User: A phenylalanine sits between two acidic residues at this site on the bacterial large ribosomal subunit protein bL25. How does my nanobody meet it?

Target: MTERVLTAWVRSCQEIGTRPSRRLRRQGFIPAVVYGKSVPNGNLPIKLDASEVRKVLGPTIPELKIPVRLRVHMGDDVLEFDTVLQEVQWDPMRLDYRHLDFFVPAIAEEKAQPEELAPAA

Starting nanobody: QVQLVESGGGLVQTGGSLRLSCAASGRTDIINVTGWFRQAPGKEREFVSSIHLSSGTTFYANSVKGRFTISRDNAKNTVYLQMNSLKAEDTAVYYCAASLGYDVTKRRESEWNYWGQGTQVTVSS

The predicted pose of the binder on its target:
């Protein structure tokens, strides 16, 4: 079975923004985001190796909503997400990926976060 | 109110495998994240792995990545920890824990709402 798996690393606060994103791309990375209710703070800025992205997603813009499994390094620890490729920002002048959006769908409807079980339990 | 019951512990040789189960009962509709901790003799309870039940998002401590796999069967309200390539340092009481929050990356005991009573895993050389 062939599965699309990409490795990523959480971006530090110094790696977020327009100028740091240009630097990341010069260093061979693609800035990206993972989002969904199960994602820390709902939104997690990451970076991926550009050559791996081209190998896994192809040298041309892939179809959206394709499944991609992300293995995200958070320091020495690992988060794994089952995502769909929600959005691709492409640079037509350079024929390369500029930014990727990965969405983590819920398999079942997300439960409301209950307030009835106060910490005293 | 939520009850968690672990099972599947035992004695195994280095390199072996065990699968732990954590069955949840009671108000399981309020639980979003289930995880595993372990406590070796004389040590503090340490985080092992966690899973967000509705999305399948998982988190692994460095010490177990690549060897342990957490999974869930929502129809049975059960979470599993498949432990492969077991080492002597994996010997511990393993505890199942459940959280009302969505964040799988919470590693501290105080951030978890419900606990099981533990199951012993012993890895002999």

Reply: Its CDR2 and adjoining framework pair with the target strand around Val78 and Glu80, beside that phenylalanine, Phe81. All structures and binding effects here come from computation rather than experiment. Numbering is sequential along each chain, not by antibody convention.

User: What is the expected effect of T28F, I30M and T57V?

Reply: Much weaker predicted binding, with no reliable pose. Binder Thr57 loses the hydroxyl that bonds to target Ser38, but the two CDR1 substitutions could also be responsible.

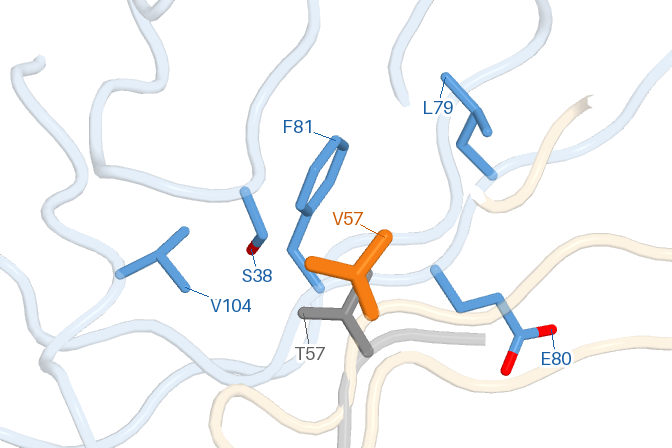
T57V near target Ser38 and Phe81, with the old side chain gray, the new orange and target residues blue. Dashes in these pictures mark polar contacts in a single prediction; the text counts only contacts that most of the models share.

User: Is binding diminished in the N32F, F59S, Y102N mutant?

Reply: Yes, sharply, in the prediction. No convincing complex forms, perhaps because two aromatics disappear: Phe59 against target Asp77 through Leu79, and Tyr102 against target Lys37 and Gln113.

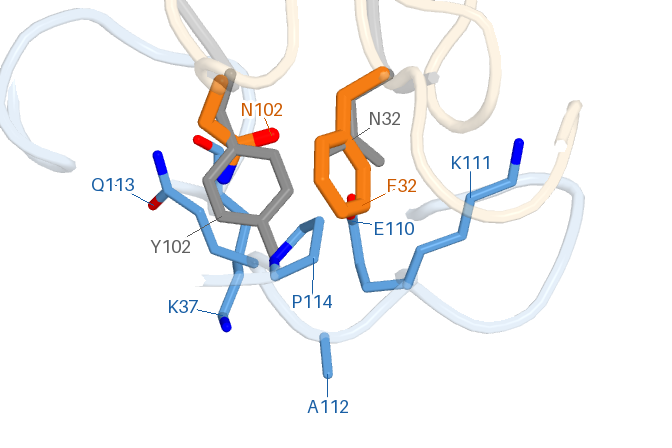
Y102N and N32F overlaid on the earlier pose, near target Lys37, Lys111 and Gln113.

User: What would you expect from F59W alone?

Reply: Expect far weaker binding. The pose becomes uncertain, so the larger ring may not fit against target Asp77 through Leu79 in this background.

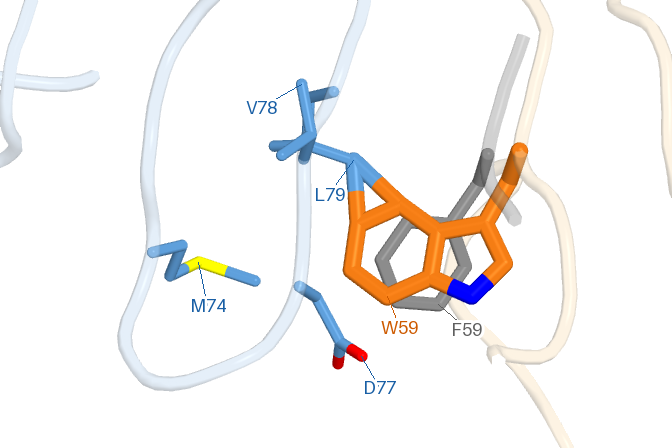
F59W beside target Met74, Asp77 and Leu79.

User: Predict the consequence of I30G, T57I and T58R.

Reply: Much stronger predicted engagement, making this the parent sequence. Ile57 trades a hydrogen bond for packing against target Ser38, Val39, Phe81 and Val104, a largely hydrophobic pocket. Arg58 keeps the backbone bond to target Glu80 and adds salt bridges to Glu80 and Asp82, despite the target's nearby Arg69. Gly30 releases target Pro114, and the pose shifts. No substitution earns sole credit.

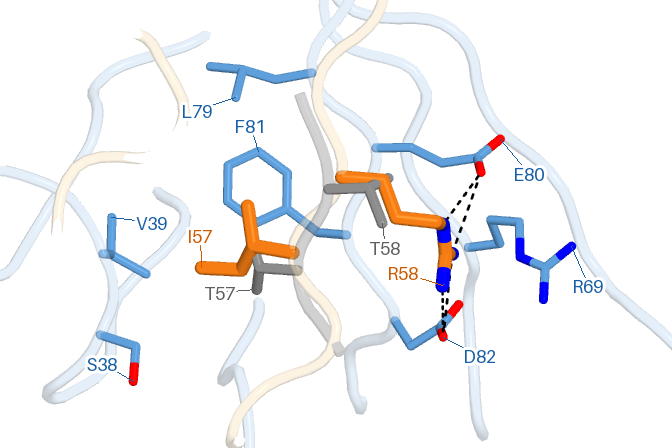
T57I and T58R among target Val39, Glu80, Phe81 and Asp82.

User: How is S54L expected to affect binding?

Reply: It is expected to enhance binding, and joins the parent sequence. Its backbone hydrogen bond moves from target Ile107 to Ala108, which leaves the side chain's benefit unexplained.

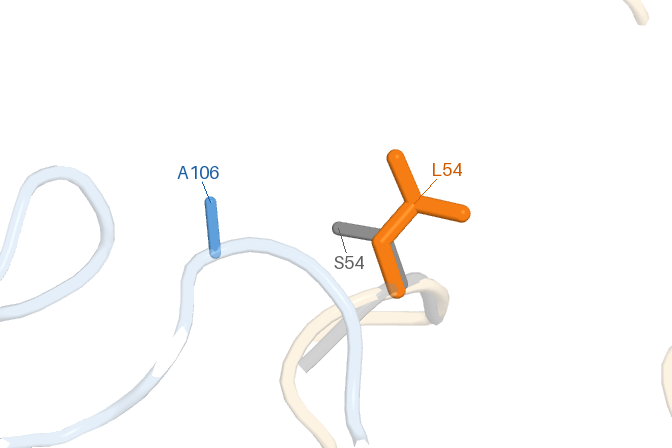
S54L near target Ala106, with the old binder overlaid on the new pose.

User: Do F59W, V104A and W112A diminish binding?

Reply: Yes, predicted binding falls. Trp59 gains a hydrogen bond to target Asp77 and Ala104 meets target Ser38, but binder Arg107 loses its Asp77 salt bridge. Binder Trp112 has no lasting target contact, though it might support CDR3.

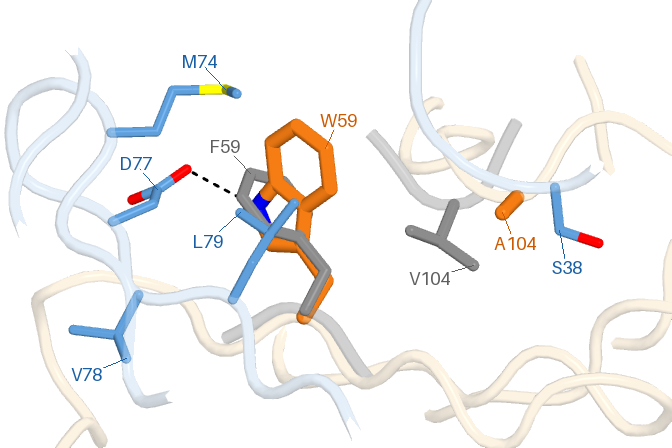
F59W and V104A near target Ser38, Asp77 and Leu79.

User: What would you expect with L54F, S55T and R107S?

Reply: Expect much weaker binding. Phe54 rests against target Ala108 and Glu109, and Thr55 against target Ala106, but the pose shifts and Ser107 cannot keep the salt bridge to target Asp77. The added packing apparently fails to compensate.

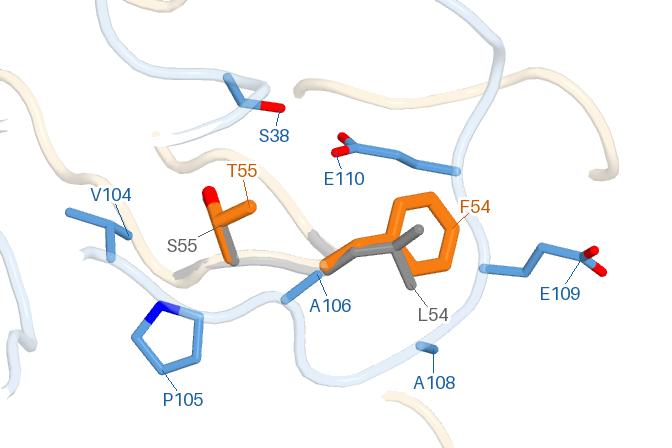
L54F and S55T near target Ala106, Ala108 and Glu109, with the old binder overlaid on the new pose.

User: Predict engagement with L54T, V104M and R107H.

Reply: Weaker engagement is predicted. Thr54 bonds to target Ile107 through its backbone, and Met104 finds no steady partner. His107 reduces the salt bridge with target Asp77 to a hydrogen bond, a plausible cost.

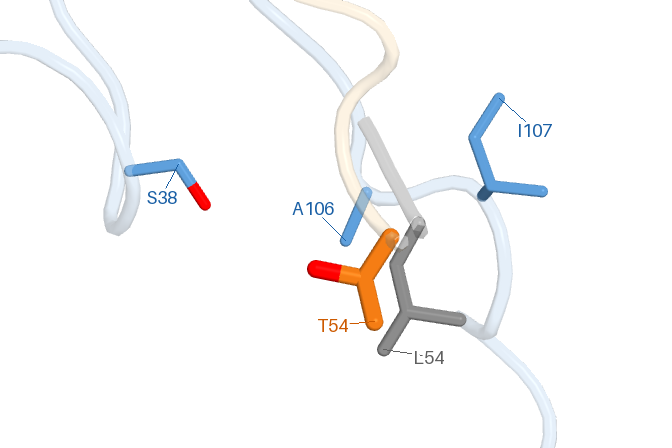
L54T beside target Ala106 and Ile107.

User: What effect should F59W, G101K and V104A have?

Reply: Enhanced binding is expected, and all three enter the parent sequence. Trp59 lies against target Met74 and Leu79 and hydrogen-bonds to Asp77. Ala104 gains a backbone bond to target Ser38, while binder Thr105 leaves Met74 and Leu79. Lys101 makes no stable contact, so contacts do not settle whether adding it or keeping Trp112 separates this from the W112A mutant.

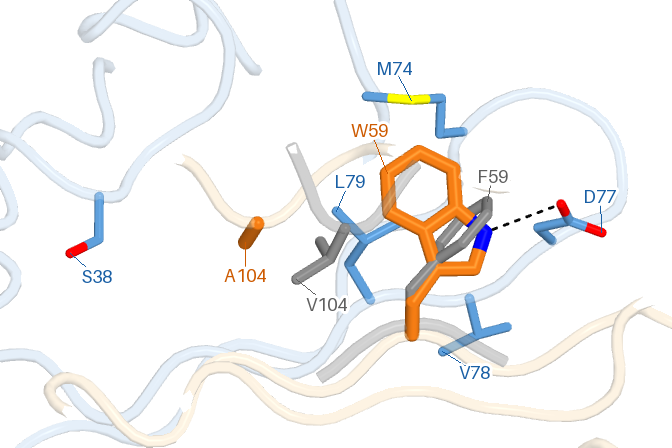
F59W and V104A with target Ser38, Met74 and Asp77.

User: Is binding diminished by G30V, L54G and R107F?

Reply: Yes, as modelled. Binder positions 30 and 107 lack steady contacts before and after. Gly54 loses the backbone bond that this parent sequence makes to target Ile107, possibly through greater flexibility.

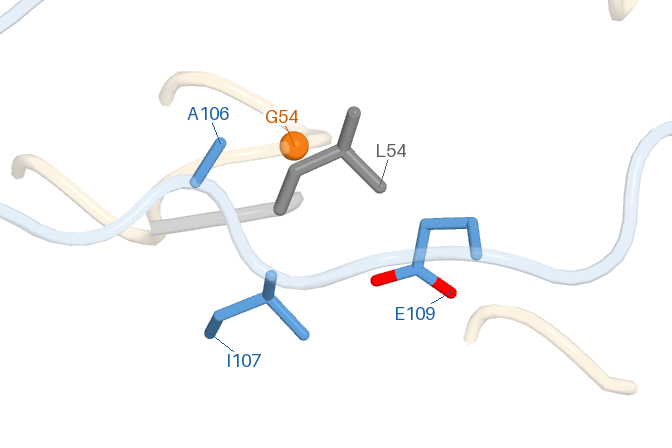
L54G near target Ile107 and Glu109.

User: What would you expect on applying W59F?

Reply: Expect far weaker binding. Phenylalanine still touches target Met74, Asp77 and Leu79 but lacks the indole NH to bond with Asp77. That bond probably matters here, although tryptophan's poor showing in the starting nanobody suggests it needs suitable surroundings.

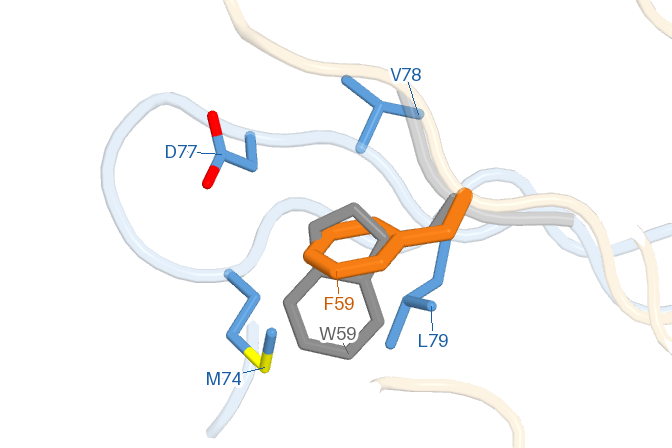
W59F against target Met74, Asp77 and Leu79.

User: Predict the consequence of S55I.

Reply: Much weaker predicted engagement, without a dependable pose. The small Ser55 nestles against target Ala106, where branched isoleucine probably lacks room.

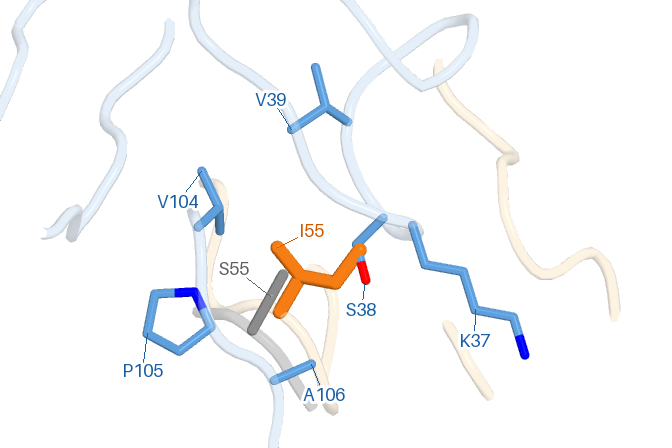
S55I overlaid on the earlier pose, near target Ser38 and Ala106.

User: What is the expected effect of G56E, D103L and T105V?

Reply: Greatly diminished predicted binding, with placement unresolved. Glu56 might repel target Glu80, and Leu103 replaces an aspartate touching target Ser38. Binder Thr105 only grazes target Pro40.

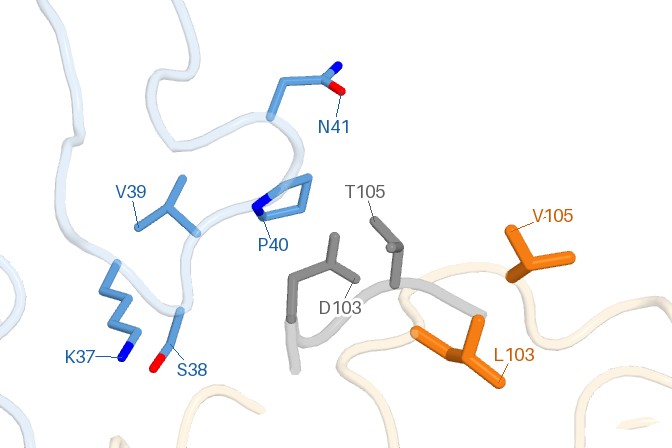
D103L and T105V overlaid on the earlier pose, near target Ser38 and Pro40.

User: Is binding diminished in the I57Y, R58Y, T105I mutant?

Reply: Yes, a large loss is predicted, and no credible pose emerges. Tyr57 may overfill the pocket at target Phe81, while Tyr58 cannot form salt bridges with target Glu80 and Asp82.

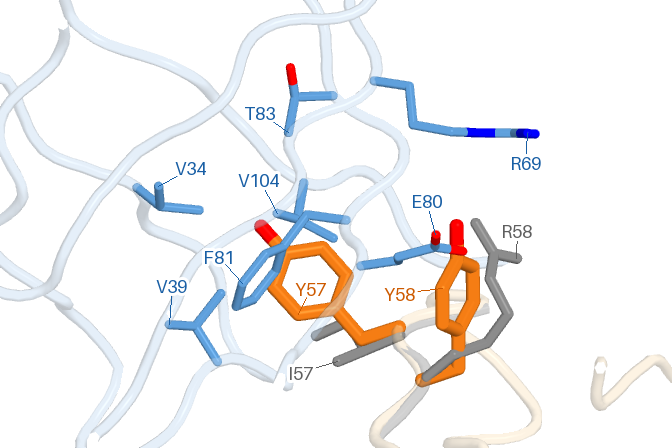
I57Y and R58Y overlaid on the earlier pose, near target Val39, Glu80 and Phe81.

User: What would you expect from H52Y, S55L and R107N?

Reply: Expect much weaker binding. The pose is doubtful, but bulkier residues could disrupt the His52 hydrogen bond to target Ser38 and the fit of Ser55 against target Ala106.

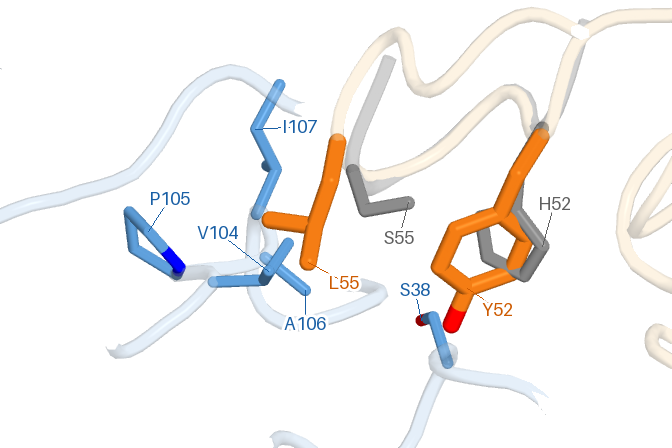
S55L and H52Y overlaid on the earlier pose, near target Ser38 and Ala106.

User: Predict engagement with G30S, S55D and R58K.

Reply: Far weaker engagement is predicted, with no trustworthy complex. Lys58 stays positive but may not span target Glu80 and Asp82 as arginine does, and Asp55 might bury a charge beside target Ala106.

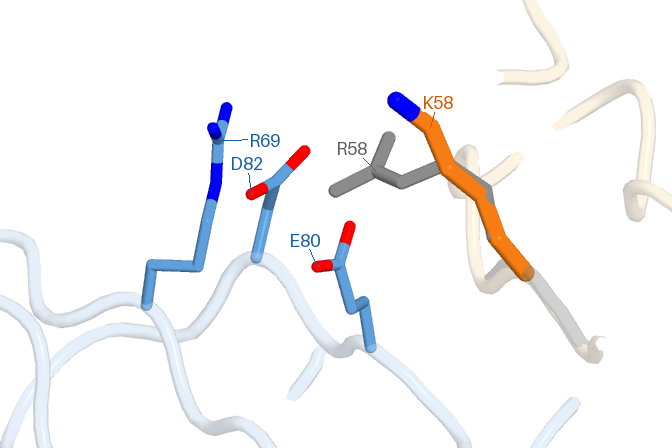
R58K overlaid on the earlier pose, near target Arg69, Glu80 and Asp82.

User: How should S55A, I57V and D103T affect binding?

Reply: They are expected to diminish it. Ala55 still touches target Ala106, but the shorter Val57 reaches only target Phe81, and Thr103 loses target Ser38. An underfilled pocket may contribute.

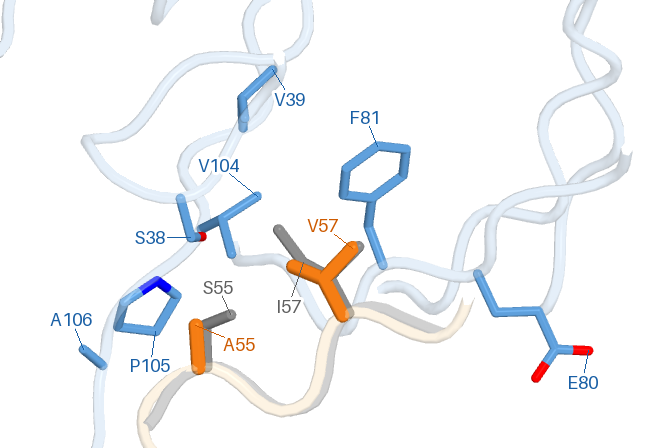
I57V and S55A among target Val39, Phe81 and Ala106.

User: Do I57F, D103S and R107Y diminish binding?

Reply: Yes, severely in the prediction, leaving the pose unsettled. Phenylalanine may be too bulky for the Ile57 pocket at target Phe81, though replacing Asp103 beside target Ser38 could also matter.

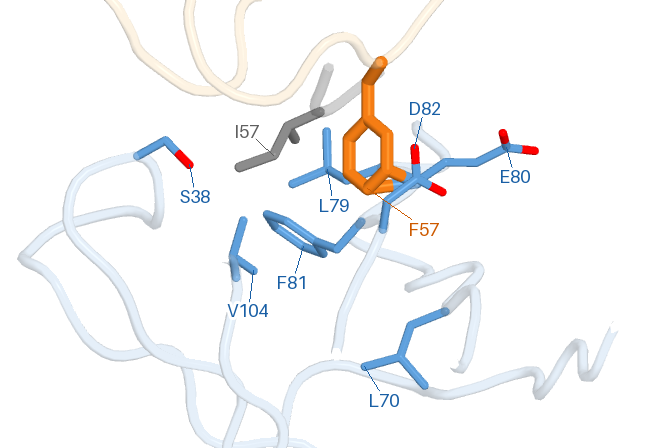
I57F near target Leu79, Phe81 and Val104.

User: Which design is best overall?

Reply: The mutant carrying I30G, S54L, T57I, T58R, F59W, G101K and V104A. It has a confidently modelled interface and is predicted to bind far better than the starting nanobody.

Its sequence: QVQLVESGGGLVQTGGSLRLSCAASGRTDGINVTGWFRQAPGKEREFVSSIHLLSGIRWYANSVKGRFTISRDNAKNTVYLQMNSLKAEDTAVYYCAASLKYDATKRRESEWNYWGQGTQVTVSS

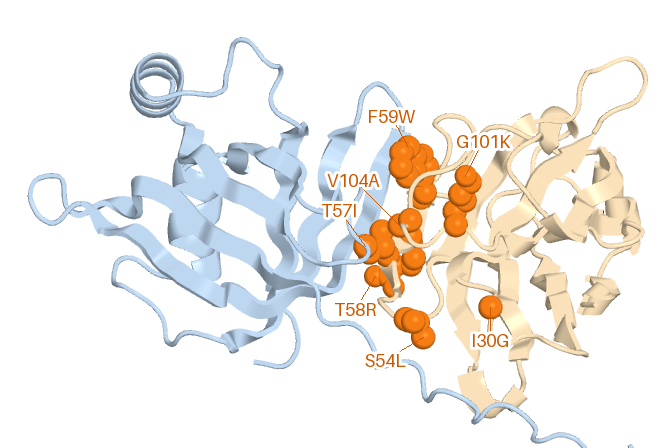
The final complex, with the target pale blue, the binder pale orange and substituted side chains as orange spheres.

User: What does this target want from a binder?

Reply: The predictions favor backbone pairing with target Val78 and Glu80, supported by three neighboring binder side chains. Position 57 suits isoleucine, filling the hydrophobic pocket at target Phe81. Position 58 suits arginine, spanning target Glu80 and Asp82. Both preferences rest on combined substitutions. Position 59 suits tryptophan, which packs and donates a hydrogen bond to target Asp77, though its advantage depends on the background.

Around this core, the predictions favor binder Leu54, a small residue at 55, and His52, Asp103 and Ala104 against target Ser38. They argue against bulk at 55 and, less certainly, against glycine at 54, aromatics or valine at 57, and replacing Arg58.